Researcher: The target is the flagellar biosynthesis protein FliW from Arcobacteraceae: MYKIELPLLGFENIKELNIKTIDNNFSTLILNENKKLNINIVDISYFKKMNFNFNIDDEVLKKLHIHEQKDFKIYFCVVMQNPIEDSIVNLAAPILINEKHKLIGQYVIKNKIPKLLTTLKDNIL

The starting nanobody is: DVQLVESGGGLVQPGGSLRLSCAASGFKSVILGVGWFRQAPGKEREFIGAIIWFNGNIFYAVSVKGRFTISRDNSKNTLYLQMNSLRPEDTAVYYCAATTEVSLDLTAVKYYWGQGTLVTVSS

Backbone model:
Amino acid sequence: MYKIELPLLGFENIKELNIKTIDNNFSTLILNENKKLNINIVDISYFKKMNFNFNIDDEVLKKLHIHEQKDFKIYFCVVMQNPIEDSIVNLAAPILINEKHKLIGQYVIKNKIPKLLTTLKDNIL
Amino acid sequence: DVQLVESGGGLVQPGGSLRLSCAASGFKSVILGVGWFRQAPGKEREFIGAIIWFNGNIFYAVSVKGRFTISRDNSKNTLYLQMNSLRPEDTAVYYCAATTEVSLDLTAVKYYWGQGTLVTVSS
């Protein structure tokens, strides 16, 4: 069970969740098993290039107990489509996960970025 | 205060090798990428290569690919540049640079810079 230290957008009342690993790139956040409330996420490493950069606020790093890069992974939320390569990726609010401490949060990027959405078929963010 | 300290520079004959080190300290935020640059007298600063901390991807400039190798020691927060088959045109001040930005393109990020270490390749 992961504790949510930064609210998930649209699910601010949910304070903890489970994570199901699908493969090296994809996982599912399980918010409520009974209502089948799930969020799919993709690791930033799935993509080969980014056309924007962003910082993570020091207060966010502190809330998630992140002191160095190995403490966490960076994901984006995905709305699955058929075919899968057309699935829609939200770039504006990455998910940060500290696996060791079982902490998760959604970070809203503060600076303007070139696009808010992309697809899984793009290898460029 | 943020500090990046390069070491390992010196004089070497053509065909020789050197290993540069970069030690980072004083970062309040998390280092998410580290790179090597060089600047020859009268030239613009040239990107050599970089490593993205969170996925381990390493990028090299075409001019050094196959001759230079970047590696890291995560336990000591240290980046290395192994330079082999050195040529006179590799003569430059070599800089370590670090970023706290999340990016997959380390040629386009904001860097903190070291002071540089001189490498001279000469007979």

Modeller: All structures and binding effects here are computed predictions, not experimental measurements.

Researcher: Numbering each chain sequentially, the first trial is Glu101Phe in the binder's CDR3, where the glutamate rests against target Asn53. Is predicted binding gained or reduced?

Modeller: Reduced. The variant has no reliable modelled placement, so its contacts are unknown. A bulky ring may be a poor partner for that polar asparagine.

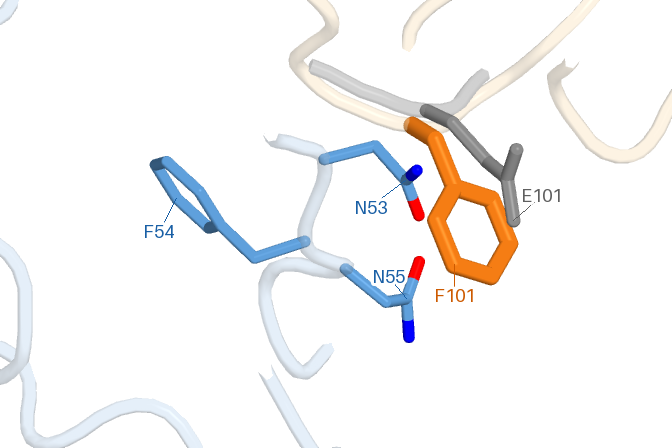
Glu101Phe, with the old side chain gray, the new one orange, and target Asn53, Phe54 and Asn55 blue. Each close-up shows one of several predicted models, with close polar atoms joined by dashes; the text follows the consensus of the predictions, so the two can differ.

Researcher: CDR3 Asp105 only grazes target Met50 and Asn53. Does Asp105Ser reduce the predicted affinity?

Modeller: Yes, it does, and no dependable pose emerges. Such light contacts don't explain the loss, though the aspartate might help shape the loop.

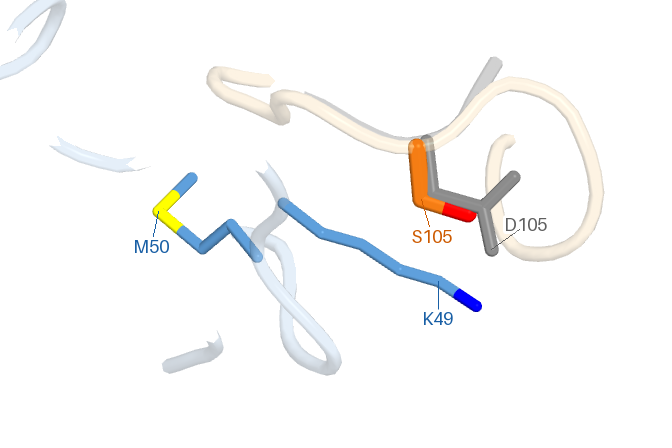
Asp105Ser beside target Lys49 and Met50.

Researcher: Next come Phe54Ile in CDR2 and Ala108Thr in CDR3. The binder's phenylalanine lies against target Ile44, and the alanine's backbone hydrogen-bonds to target Asn53. Is the pair predicted to improve on the incumbent?

Modeller: Yes, and it becomes the incumbent. Thr108 keeps the backbone bond and adds another hydrogen bond to Asn53, while Ile54 brushes target Ile44, Ser45, Gln69 and Ile74. Threonine's hydroxyl plausibly suits the asparagine's amide, but neither change is tested alone.

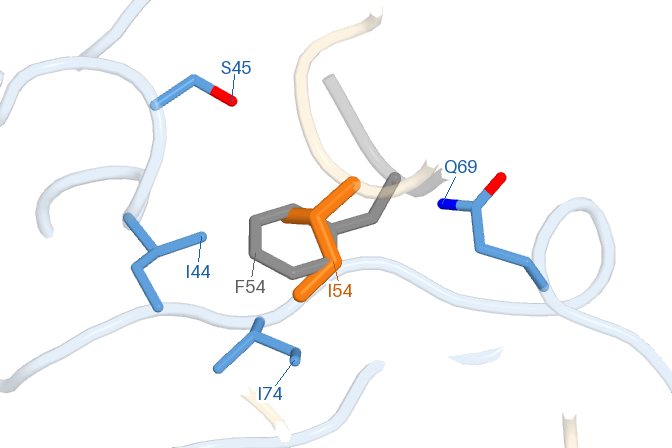
Phe54Ile among target Ile44, Ser45, Gln69 and Ile74.

Researcher: CDR1 Ser29 skims target Ile56, Asp58 and Leu61, and CDR3 Leu104 nestles against target Phe47, Lys49 and Met50. Is binding gained or reduced with Ser29Met and Leu104Gln?

Modeller: Greatly reduced in the prediction, with no trustworthy pose. A polar amide may sit badly against phenylalanine and methionine, although the larger residue at 29 could also contribute.

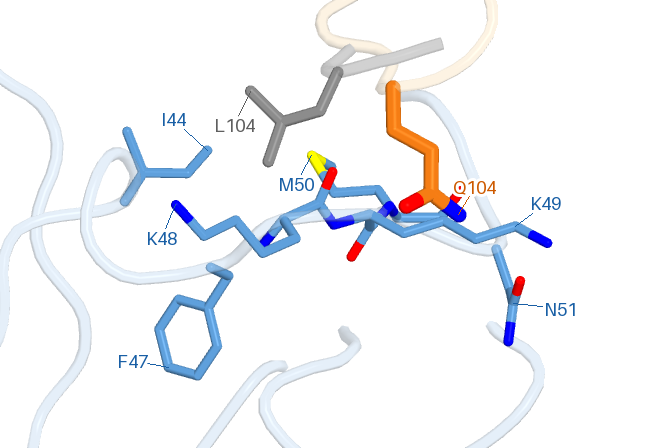
Leu104Gln, overlaid on the earlier design's pose, near target Phe47, Lys49 and Met50.

Researcher: CDR1 Leu32 contacts target Gln69 and Phe72, and CDR2 Trp53 leans on the same glutamine. Do Leu32Phe and Trp53Tyr reduce the modelled affinity?

Modeller: No, they raise it, and both are carried forward. Each new ring keeps its predecessor's partners, though binder Val30 loses contact with target His67. Phe32 may fit better against the aromatic Phe72, but the contacts don't settle which change helps.

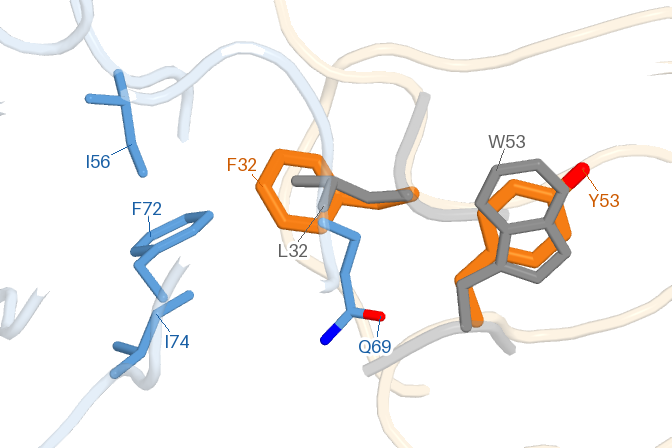
Leu32Phe and Trp53Tyr with target Ile56, Gln69, Phe72 and Ile74.

Researcher: Now Tyr53Ser and Val102Lys. The tyrosine rests on target Gln69. Val102, in CDR3, makes a backbone-to-backbone hydrogen bond with target Phe54 and sits against that residue, Ile56 and Ile74. Is this a predicted improvement?

Modeller: No, a large step backward, and the binder cannot be placed with confidence. Lysine probably brings a charge into a hydrophobic patch, and losing the ring at 53 may add to the cost.

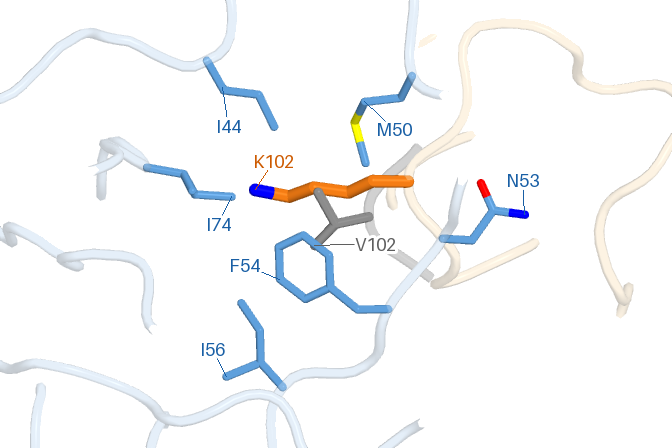
Val102Lys, overlaid on the earlier design's pose, amid target Phe54, Ile56 and Ile74.

Researcher: CDR1 Val34 has no consistent contact with the target. Is computed binding gained or reduced with Val34Met?

Modeller: Gained, so Met34 joins the incumbent. It has no lasting target contact either, so the interface offers no explanation. It might support the binding loops through packing within the nanobody.

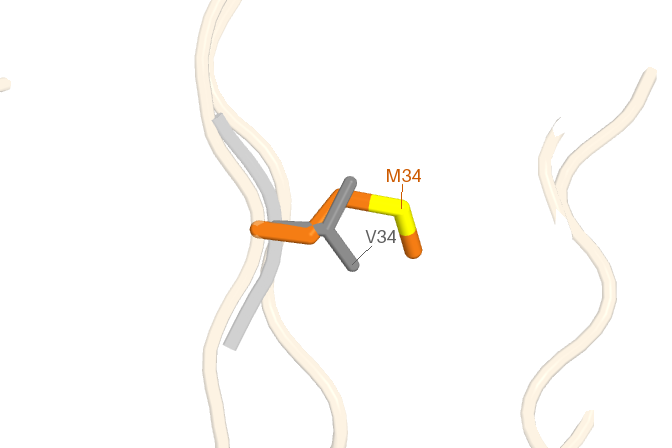
Val34Met, with no target residue near enough to draw.

Researcher: CDR1 Val30 lies against target Leu61, Glu68 and Gln69, while CDR3 Ser103 touches and hydrogen-bonds to target Asn53. Do Val30Ala and Ser103Trp lower the expected affinity?

Modeller: Yes, sharply, leaving no credible pose. Alanine offers less surface for packing, and tryptophan replaces a small hydrogen-bonding group with a large ring. Either could be responsible.

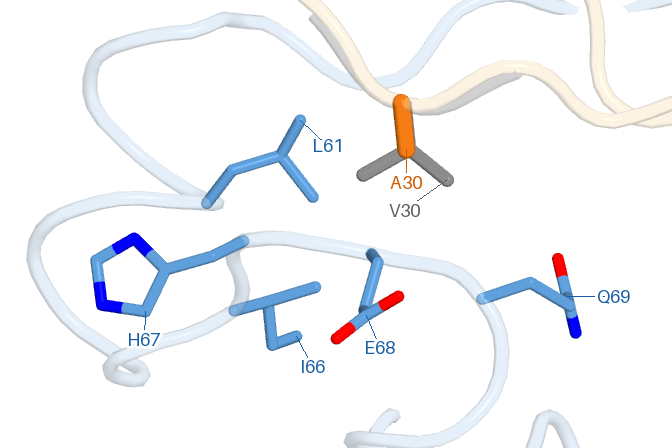
Val30Ala facing target Leu61, His67, Glu68 and Gln69.

Researcher: CDR1 Lys28 just reaches target Asp58, and binder Val102 occupies the patch around target Phe54. Are Lys28Asn and Val102Gln together predicted to beat the incumbent?

Modeller: No, they fall far behind, and the binding geometry is uncertain. As with lysine, a longer, polar side chain at 102 probably suits that patch poorly, although the change at 28 is not separated out.

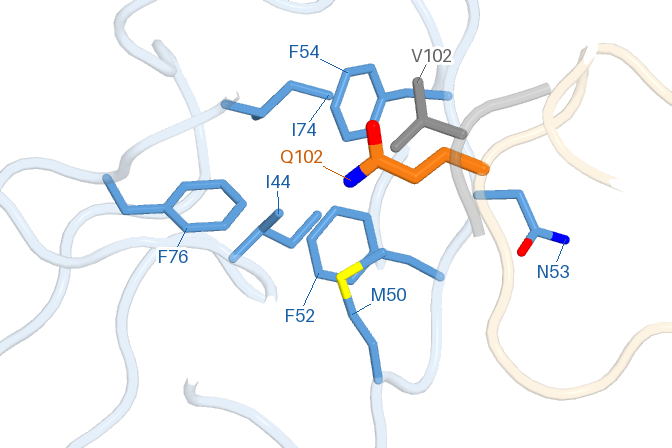
Val102Gln, overlaid on the earlier design's pose, near target Met50, Phe54 and Ile74.

Researcher: Val102Leu alone replaces that same valine, which meets target Phe54, Ile56 and Ile74. Is binding gained or reduced?

Modeller: Predicted binding is greatly reduced. Leu102 keeps the backbone bond and the contacts with Phe54 and Ile74, but trades Ile56 for target Met50. Binder Ile54 also loses the packing it has against target Ile44 in the incumbent. Being hydrophobic is apparently insufficient here: the site seems to need valine's compact, branched shape.

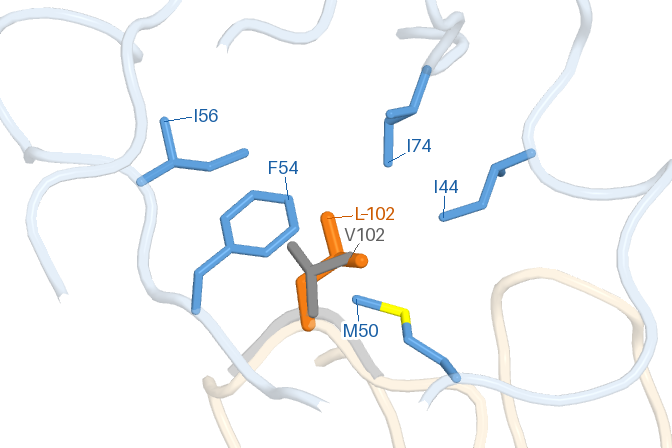
Val102Leu among target Ile44, Met50, Phe54, Ile56 and Ile74.

Researcher: Does Glu101Gly, which removes a binder side chain resting on target Asn53, reduce the computed affinity?

Modeller: Yes, it reduces it. Gly101 only grazes target Phe54 and Asn55, and binder Ser103 switches its hydrogen bond from Asn53 to the backbone of target Phe52. Since phenylalanine also loses at 101, glutamate may help keep this loop aligned on Asn53.

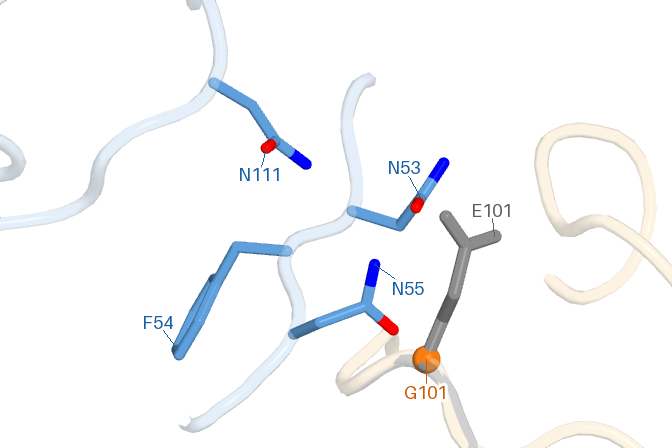
Glu101Gly beside target Asn53, Phe54, Asn55 and Asn111.

Researcher: Binder Lys28 brushes target Asp58, and binder Tyr53 leans on target Gln69. Would Lys28Thr with Tyr53Leu be a predicted improvement?

Modeller: No, roughly equal, so the incumbent stays. Thr28 still brushes Asp58, and Leu53 keeps only faint contact with Gln69. Unless the effects cancel, neither the charge at 28 nor the ring at 53 seems essential.

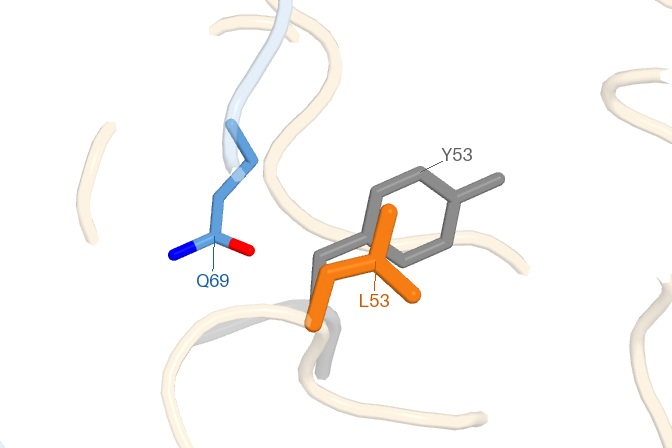
Tyr53Leu next to target Gln69.

Researcher: Binder Ser29 lightly meets target Ile56, Asp58 and Leu61, and binder Leu104 sits on target Phe47, Lys49 and Met50. Is modelled binding gained or reduced with Ser29Phe and Leu104Met?

Modeller: Reduced. Phe29 finds no stable partner. Met104 keeps leucine's contacts and adds target Ile44, and binder Val30 regains target His67, so added contacts do not ensure a gain. An unpartnered ring or methionine's flexibility might be the cost.

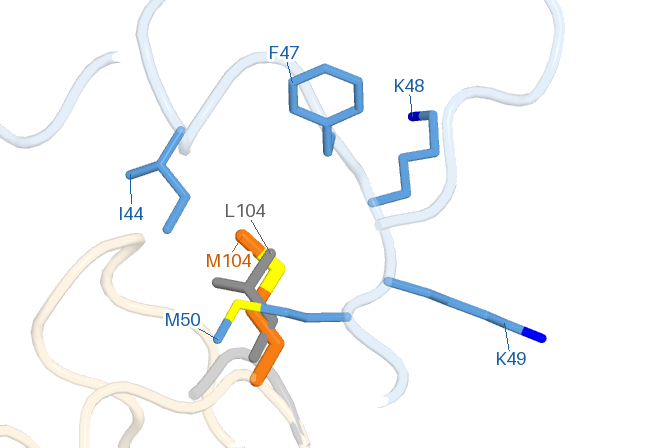
Leu104Met against target Ile44, Phe47, Lys49 and Met50.

Researcher: Binder Val30 contacts target Leu61, Glu68 and Gln69, and binder Ile54 contacts target Ile44. Do Val30Asn and Ile54Leu reduce the predicted affinity?

Modeller: Yes, by a lot. Asn30 retains only a glancing contact with Leu61, while Leu54 still rests on Ile44. That suggests lost nonpolar packing at 30, though the pair cannot prove it.

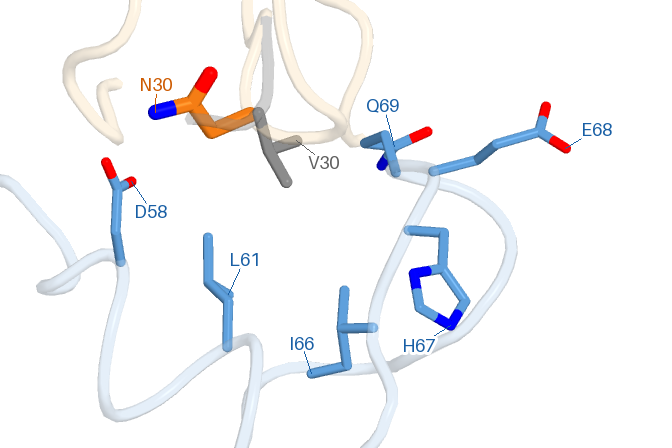
Val30Asn near target Leu61, Glu68 and Gln69.

Researcher: Ile54Leu now comes with Ser103Asp. The isoleucine lies on target Ile44, and the serine touches and hydrogen-bonds to target Asn53. Is this variant expected to improve on the incumbent?

Modeller: No, it is a step backward. Leu54 contacts target Ile44 and Gln69, and Asp103 stays against Asn53 without the hydrogen bond. Unlike serine's hydroxyl, a carboxylate cannot donate one, which may matter, but the leucine could share the blame.

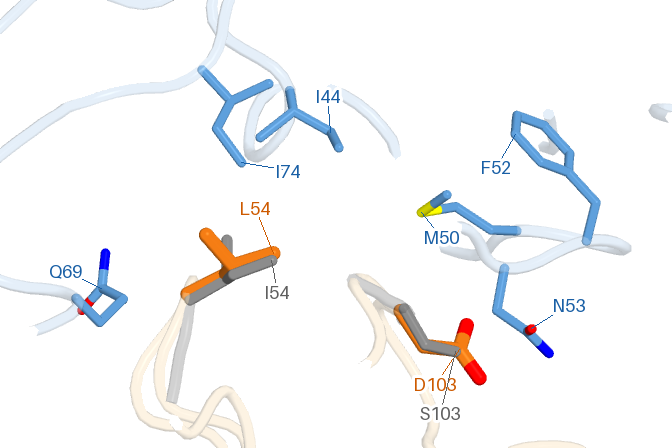
Ile54Leu and Ser103Asp with target Ile44, Asn53 and Gln69.

Researcher: In CDR3, Leu104 lies against target Phe47, Lys49 and Met50, and Asp105 skims target Met50 and Asn53. Is binding gained or reduced with Leu104Arg and Asp105Phe?

Modeller: It is predicted to fall steeply, with no convincing pose. Adding arginine and removing aspartate makes the loop more positive near target Lys49, which may cause repulsion as well as spoiling the nonpolar fit.

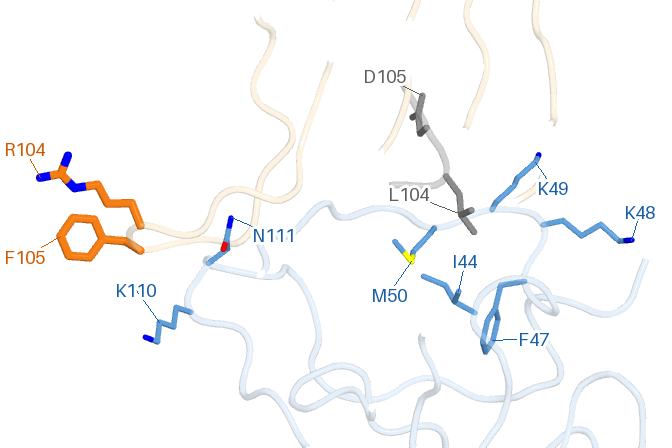
Leu104Arg and Asp105Phe, overlaid on the earlier design's pose, near target Phe47, Lys48, Lys49 and Met50.

Researcher: CDR2 Ile52 makes no persistent target contact. Does Ile52Asn reduce the modelled affinity?

Modeller: No, it leaves it about as is, and the incumbent stands. Asn52 also lacks a regular partner, while target Ile44 exchanges contact with binder Ile54 for binder Leu104. Those shifts may offset each other.

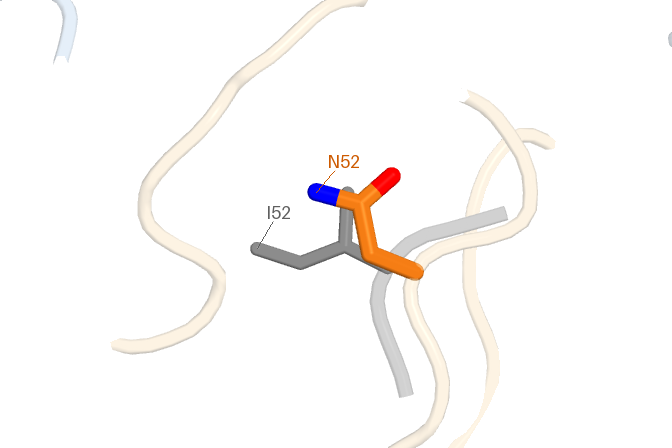
Ile52Asn, with no target residue close enough to show.

Researcher: Which design is best overall?

Modeller: The one carrying Leu32Phe, Val34Met, Trp53Tyr, Phe54Ile and Ala108Thr. It is predicted to bind far better than the start, with moderate confidence in its interface. Its sequence is: DVQLVESGGGLVQPGGSLRLSCAASGFKSVIFGMGWFRQAPGKEREFIGAIIYINGNIFYAVSVKGRFTISRDNSKNTLYLQMNSLRPEDTAVYYCAATTEVSLDLTTVKYYWGQGTLVTVSS

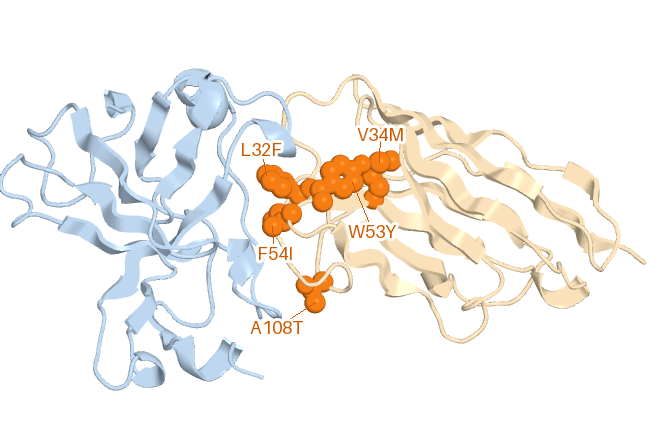
The final complex, with the target pale blue, the binder pale orange, and side chains that differ from the start as orange spheres.

Researcher: What does this target want from a binder?

Modeller: The predictions favor a CDR3 that combines close hydrophobic fit with hydrogen bonds. The clearest preference is compact valine at 102, bonded to the backbone of target Phe54 and seated against target Phe54, Ile56 and Ile74. Leucine at 104 covers target Phe47, Lys49 and Met50. Binder Glu101, Ser103 and Thr108 gather around target Asn53, the latter two offering small hydroxyl side chains, and aspartate is preferred to serine at 105.

Outside CDR3, they favor nonpolar Val30 against target Leu61, Glu68 and Gln69, aromatic Phe32 against target Gln69 and Phe72, and Ile54 by target Ile44, with Met34 apparently helping indirectly. Binder Tyr53 also meets Gln69, but that position looks more tolerant, as do 28 and 52.

They argue against longer or polar side chains at 102, polar or positive ones at 104, smaller or polar ones at 30, bulky or acidic ones at 103, and glycine or phenylalanine at 101. The preferences at 30, 32, 54, 103, 104 and 108 rest on paired changes and are therefore less certain.